# Design review: a helical minibinder against TrmO

The starting design is a 64-residue minibinder that lays two helices across strands and loops of its target, the tRNA (N6-threonylcarbamoyladenosine(37)-N6)-methyltransferase TrmO. Nothing here is measured; every structure and outcome is a computed prediction.

Target sequence: MELRTIGFIRSPFGKPEDAPSQGKRSKARGKVELLDPYAEGLKGLKPGQYIYLLYFCHRAERDALFSEKRGKGVFATRSPHRPNPIAIDLVRIIAITGSCLEVEGIDAVDGSPLLDIKPFVRDIDCA

Starting binder: NRRLRDALRASTESHRMYMAFLREKLRREGPRNGAVRRDVLARMRRSNRLHREYVAELARKARQ

Structure prediction before any mutation:
């Protein structure tokens, strides 16, 4: 099984310790820069829309199944330290320019590889 | 140490891909736009510095 990096996240956070804790709301602005082959996938997205960014935490420890910090199994948390270190971040689109999104709500370290984008759908995502 | 080796591999591959992306952006847009050129070069320098620091930290952990 092989995932493709489709772009990169630009953020004000240079190191993991500078970034907000996973699972906490962020107001930071950043950019999502897609590689050229994937830019067509942005068709239909609009400013003001909420989307999920799925990105890879390339410095995570991948052996962890229990989060000592949170006192829970990793699947009951949003800890980046997990078998597949995929983070999920809800952001709001500010602007779209070509293959680049300006967004609000970035929690990723600068240069984090983007794996996927999914729309927020209230009727599906809110129980 | 397998954990440290796996962490190094993942971080290095991510850094390599990011640098390739930045180099292509510099090649395409840098000559036309000095601000883009300066921004991309700064991003490359920062990414290289942070990667070197991380590699050094992993090496230090391996000696403990």
């Amino acid at each position: 099984m092989e995932l493709r990096t489709i772009g990169f996240i630009r953020s004000p956070f240079g190191k993991p310790e500078d970034a907000p804790s996973q699972g906490k709301r962020s107001k930071a602005r950043g950019k999502v820069e897609l590689l050229d082959p994937y830019a067509e996938g942005l068709k239909g997205l609009k400013p003001g829309q909420y989307i999920y960014l799925l990105y890879f935490c390339h410095r995570a420890e991948r052996d962890a199944l229990f989060s000592e910090k949170r006192g829970k199994g990793v699947f009951a948390t949003r800890s980046p330290h997990r078998p597949n270190p995929i983070a999920i971040d809800l952001v709001r689109i500010i602007a779209i320019t070509g293959s680049c999104l300006e967004v609000e709500g970035i929690d990723a370290v600068d240069g984090s590889p983007l794996l996927d984008i999914k729309p927020f759908v209230r009727d599906i995502d809110c129980a | 140490n397998r954990r440290l080796r796996d962490a190094l591999r993942a971080s290095t591959e991510s850094h390599r891909m990011y640098m390739a992306f930045l180099r292509e952006k510099l090649r395409r847009e840098g000559p036309r736009n000095g601000a883009v050129r300066r921004d991309v070069l700064a991003r490359m320098r920062r990414s290289n510095r942070l990667h070197r620091e991380y590699v050094a930290e992993l090496a230090r952990k391996a000696r403990q």

Along binder helix 1, Ala10, Ser14 and Met17 rest on target Phe56, His58 and Thr5 respectively, while Tyr18 and Phe21 share target Phe8. At the helix's ends, Arg2 and Arg28 form salt bridges with target Asp63 and Asp36. On helix 2, Asp39, Arg43 and Arg46 pair with target Arg10, Glu33 and Asp110 respectively.

Each round modifies the incumbent, the best design so far. Residues belong to the binder unless marked as the target's.

## Round 1: Leu50Glu

Compared with the starting design, Leu50Glu is predicted to preserve affinity. Leu50 makes a backbone hydrogen bond with target Arg59, whereas the glutamate lies against target Lys15 and Arg59. The charges are complementary, but no salt bridge forms, and the starting design stays.

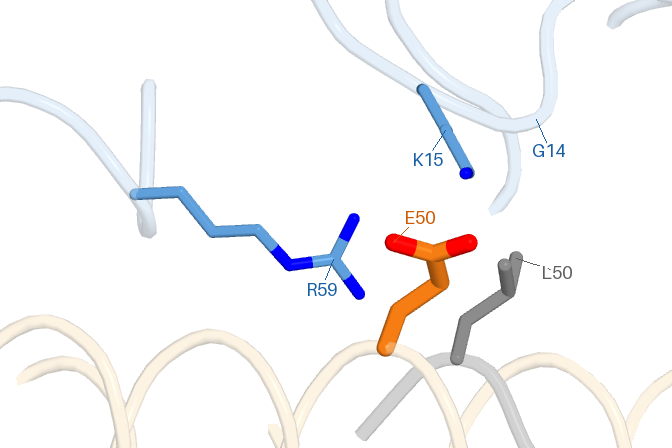
Leu50Glu near target Gly14, Lys15 and Arg59, with the old side chain gray, the new one orange and target residues blue. Each close-up shows one of several predicted models, with close polar atoms joined by dashes; the discussion ignores those that don't recur across predictions.

## Round 2: Ala10Val, Met17Glu, Arg28Lys and Leu50Glu

Together, these swaps raise the binder's predicted affinity. Val10 offers target Phe56 more hydrophobic surface than alanine, and Glu17 replaces packing with a hydrogen bond to target Thr5. Lys28 retains the bridge to target Asp36, Glu50 only grazes the target, and unchanged Lys25 gains a bridge to target Glu33.

No single swap can take the credit. All four enter the new incumbent.

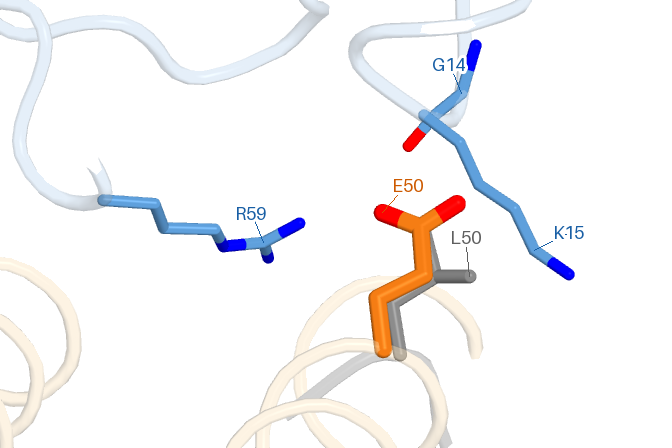
Leu50Glu, one of this round's swaps, beside target Gly14, Lys15 and Arg59.

## Round 3: Glu50Asp

Modelled binding under Glu50Asp is essentially preserved. The shorter acid still skims target Gly14 and Arg59 but no longer reaches target Lys15. So faint a contact probably contributes little, and the incumbent keeps Glu50.

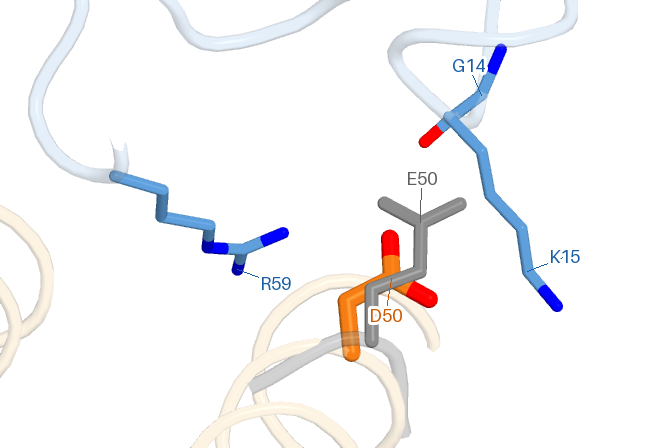
Glu50Asp with target Gly14, Lys15 and Arg59.

## Round 4: Glu50Leu

Glu50Leu is predicted to leave affinity about level with the incumbent's. Leucine trades several glancing contacts for packing against target Lys15, whose positive charge now has Arg49 nearby. The incumbent stands, and this reversal suggests that round 2's gain comes from among the other three swaps.

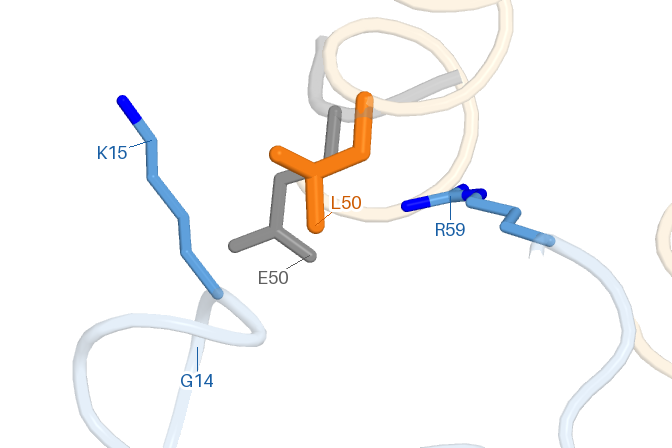
Glu50Leu with target Gly14, Lys15 and Arg59.

## Round 5: Ser11Glu

Here is what Ser11Glu does: it raises predicted affinity. Serine only brushes target His58 and Arg59, while glutamate has the reach and charge to form a salt bridge with that arginine. This pairing is the likely source of the gain, and Glu11 is carried forward.

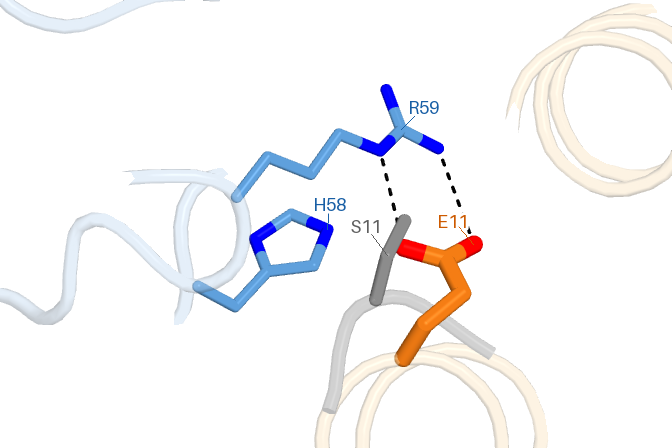
Ser11Glu beside target His58 and Arg59.

## Round 6: Glu17Asn, Phe21Val, Arg43Gln and Glu50Asp

Computed binding under these swaps is impaired. Asn17 gives up the hydrogen bond to target Thr5 and rests on target Phe8. Val21 still meets that ring but loses target Glu33 and Leu35. Gln43 exchanges the bridge to target Glu33 for hydrogen bonds to target Asp110 and the target's Ser11 backbone, and Asp50 settles against target Gly14.

The binder also shifts, taking Val10 off target Phe56. The cost cannot be assigned to one swap, and none is kept.

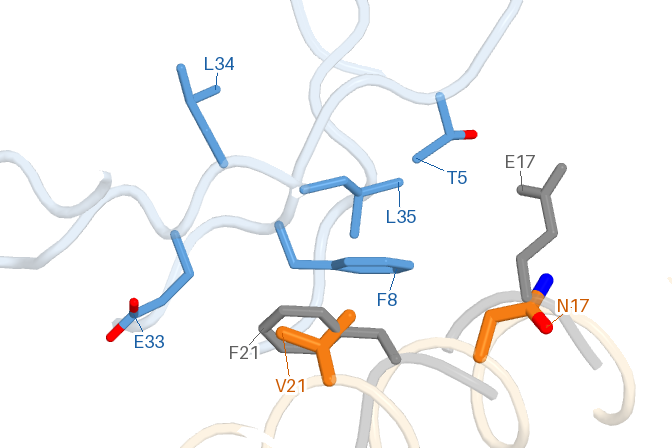
Phe21Val and Glu17Asn among target Thr5, Phe8, Glu33, Leu34 and Leu35.

## Round 7: Arg43Gln

Arg43Gln alone is predicted to reduce affinity sharply. Arg43 lies against target Arg10, despite their like charges, and bridges to target Glu33. Glutamine hydrogen-bonds to target Arg10 and Asp110 instead, and Glu17 loses its bond to target Thr5. The new hydrogen bonds apparently cannot replace what is lost, so Arg43 stays.

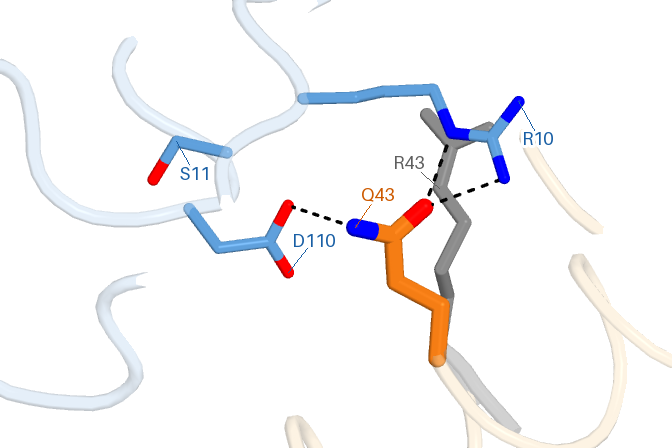
Arg43Gln near target Arg10, Ser11 and Asp110, with the old binder overlaid on the new pose.

## Round 8: Arg3Met, Glu17Gln, Lys28Leu and Glu50Gly

This combination lowers expected affinity. Met3 still touches target Asp63 but forfeits arginine's bridges to target Glu61 and Asp63, and Leu28 lets go of target Asp36. Gln17 retains the hydrogen bond to target Thr5, while Gly50 makes a backbone bond with target Arg59. Losing charge pairs at both ends of helix 1 is a plausible cause, and the incumbent holds.

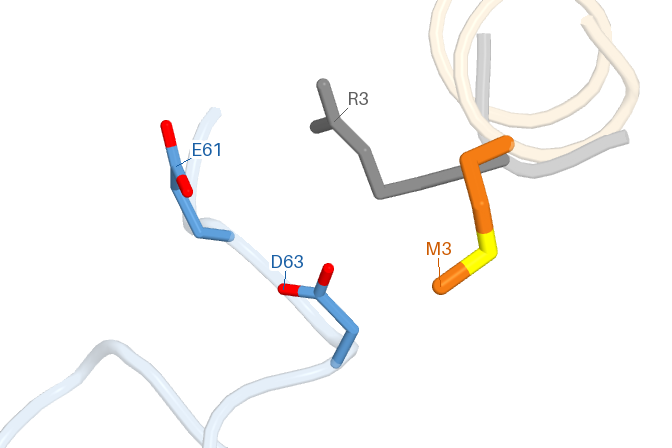
Arg3Met beside target Glu61 and Asp63.

## Round 9: Ser14Val

Predicted binding under Ser14Val is improved. Serine meets only target His58, whereas valine nestles against target Phe56, His58 and Pro113. Its branched, nonpolar side chain seems to suit this patch of rings. Glu11 also gains a hydrogen bond to target His58, though Arg3 loses its packing against target Asp63. Val14 joins the incumbent.

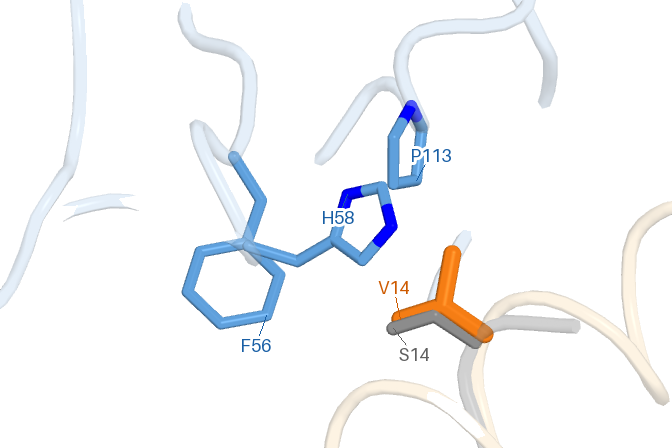
Ser14Val with target Phe56, His58 and Pro113.

## Round 10: Lys25Tyr

Against the incumbent, Lys25Tyr is predicted to reduce affinity greatly. Lysine bridges to target Glu33, while the uncharged ring scarcely reaches it or target Arg10. Arg43 also abandons target Glu33 for target Asp110. Stripping that glutamate of both partners may explain the size of the loss, and the swap is dropped.

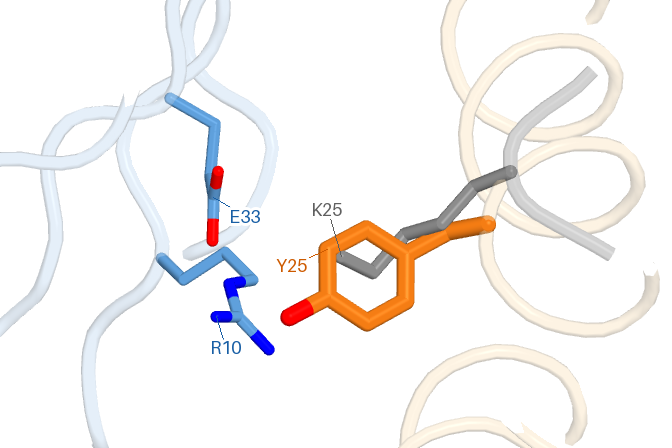
Lys25Tyr near target Arg10 and Glu33.

## Round 11: Glu11Asn

The effect of Glu11Asn is to lower computed affinity. Asparagine hydrogen-bonds to target Arg59 and the target's His58 backbone, but cannot reproduce glutamate's salt bridge. Charge appears to matter here beyond polarity, and Glu11 remains.

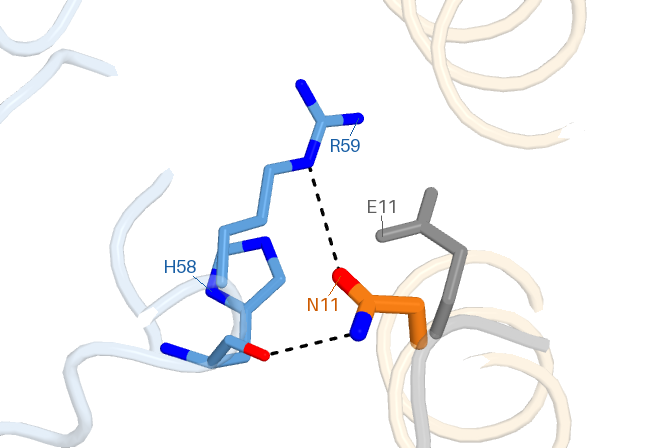
Glu11Asn beside target His58 and Arg59.

## Round 12: Glu11Tyr, Val14Ala, Glu17Leu and His51Met

Modelled binding under this set is severely impaired. Tyr11 replaces the polar bonds to target His58 and Arg59 with packing, and Ala14 falls short of target Phe56 and Pro113. Leu17 cannot keep the hydrogen bond to target Thr5, and Met51 loses a faint contact with target Arg59.

Undoing the gains at positions 11 and 14 probably outweighs new bridges elsewhere, including one from Glu57 to target Arg59. The incumbent is unchanged.

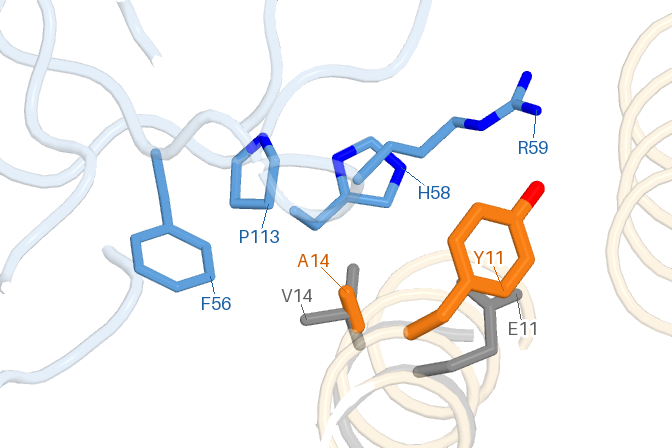
Val14Ala and Glu11Tyr with target Phe56, His58, Arg59 and Pro113.

## Round 13: Lys25Arg

Lys25Arg is predicted to reduce affinity relative to the incumbent. Arginine keeps the bridge to target Glu33 but brings its charge close to target Arg10, and Arg3 loses its bridge to target Glu61. Repulsion from the bulkier cation may contribute, and Lys25 is retained.

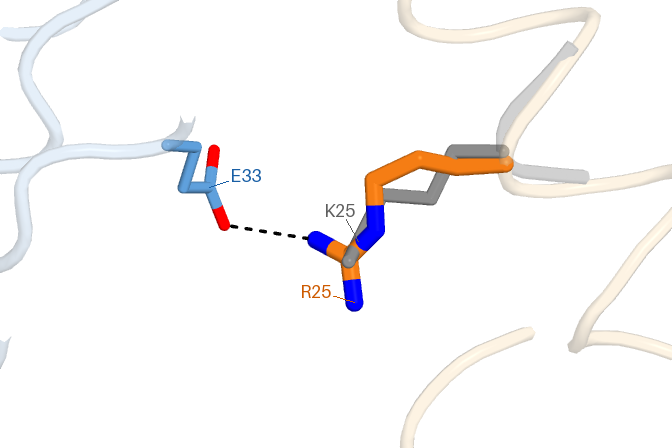
Lys25Arg beside target Glu33.

## Round 14: Arg5Ala, Glu11Tyr, Arg43Gln and His51Met

Here is what these swaps do: they lower predicted affinity steeply. Position 5 has no lasting target contact before or after, and Met51 gives up only a marginal one. Tyr11 and Gln43 lose the bridges to target Arg59 and Glu33 respectively. Given round 7, Arg43Gln could account for much of the drop. Nothing is carried forward.

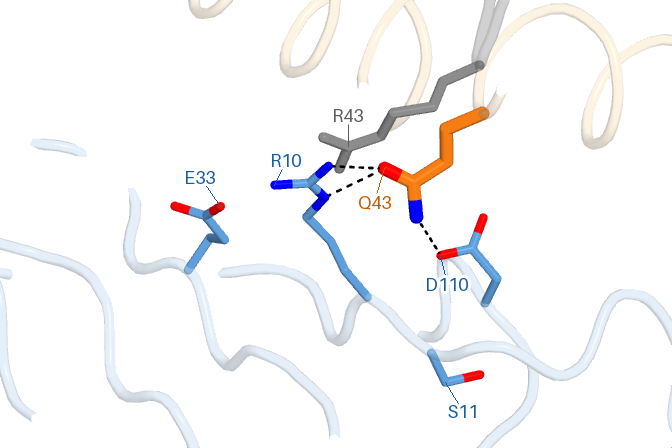
Arg43Gln among target Arg10, Ser11, Glu33 and Asp110.

## Round 15: Arg43Lys

Expected binding under Arg43Lys is strongly impaired. Lysine keeps the charge but pairs with target Asp110 in place of target Glu33, and Phe21 loses touch with target Leu35. Glutamine turns the same way, suggesting that arginine's length and broad guanidinium group are needed to engage target Glu33. The incumbent keeps Arg43.

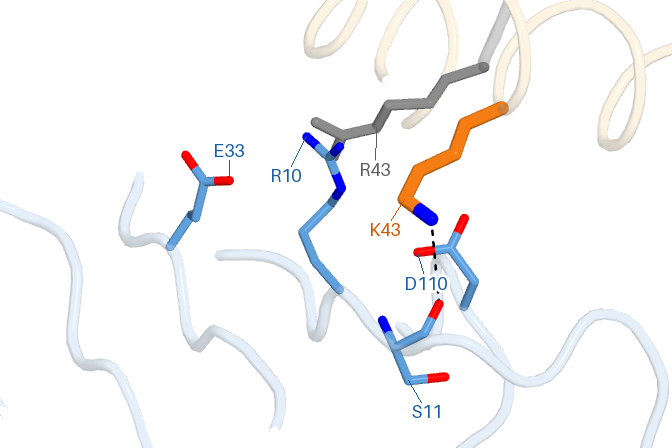
Arg43Lys among target Arg10, Ser11, Glu33 and Asp110.

## Round 16: Lys25Gly, Asp39Ser, Arg46Glu and Glu50Ala

These swaps are predicted to leave affinity far below the incumbent's. Gly25 and Ser39 surrender the bridges to target Glu33 and Arg10 respectively. Glu46 loses contact with target Gly14, and Ala50 merely skims target Arg59. The missing bridges are likely causes, and glycine may also loosen the helix, but the effects are not separated. The set is discarded.

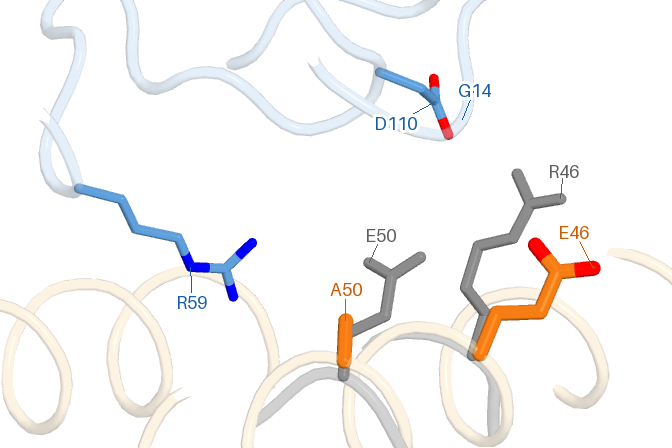
Arg46Glu and Glu50Ala near target Gly14, Arg59 and Asp110.

## Round 17: Glu17Leu, Lys28Arg, Glu50Arg and His51Lys

This group lowers the binder's modelled affinity. Arg28 keeps the bridge to target Asp36, Arg50 adds one to target Asp110, and Lys51, like histidine, hardly meets target Arg59. However, Leu17 loses the hydrogen bond to target Thr5, and Lys25 no longer bridges to target Glu33. Those losses may outweigh the added pair, and the incumbent stands.

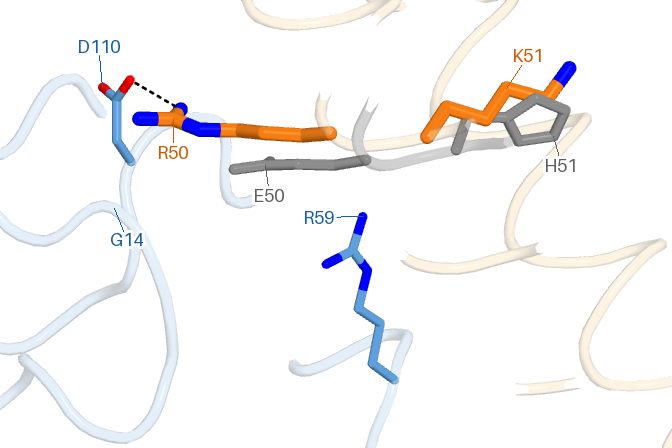
Glu50Arg and His51Lys near target Gly14, Arg59 and Asp110.

## The resulting design

The best design overall is the round 9 incumbent, predicted to bind far better than the start. It carries Ala10Val, Ser11Glu, Ser14Val, Met17Glu, Arg28Lys and Leu50Glu.

Final binder: NRRLRDALRVETEVHREYMAFLREKLRKEGPRNGAVRRDVLARMRRSNREHREYVAELARKARQ

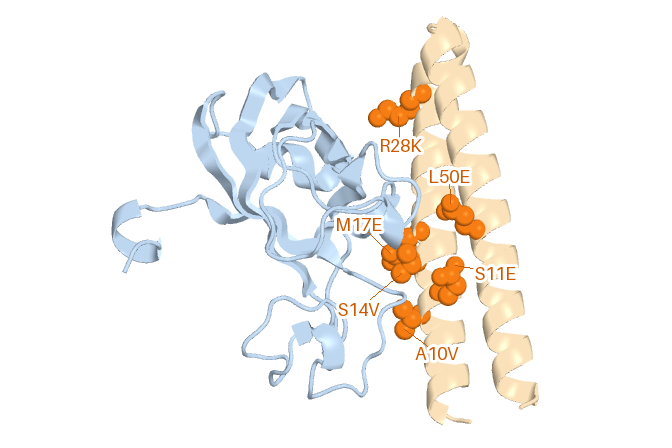
The final complex, with the target pale blue, the binder pale orange and side chains that differ from the start as orange spheres.

## What TrmO wants from a binder

On helix 1, the predictions favor glutamate at 11 to pair with target Arg59, and valine at 14 against target Phe56, His58 and Pro113. They also favor Lys25 and Arg43 converging on target Glu33. Single swaps support all four choices. At 25 and 43, charge alone is insufficient, since exchanging lysine and arginine lowers predicted affinity, especially at 43.

Evidence from combined swaps is less certain, but points to valine at 10, a hydrogen-bonding partner for target Thr5 at 17, phenylalanine at 21, positive residues at 3 and 28, and an acid at 39. Tyr18 covers target Phe8 and Gly111, and Tyr54 rests on target Arg59, though neither is varied. Position 50 accepts leucine, glutamate or aspartate about equally.

The predictions argue against neutralizing position 11, shrinking position 14, or trading a salt bridge to target Glu33 for contacts with target Asp110.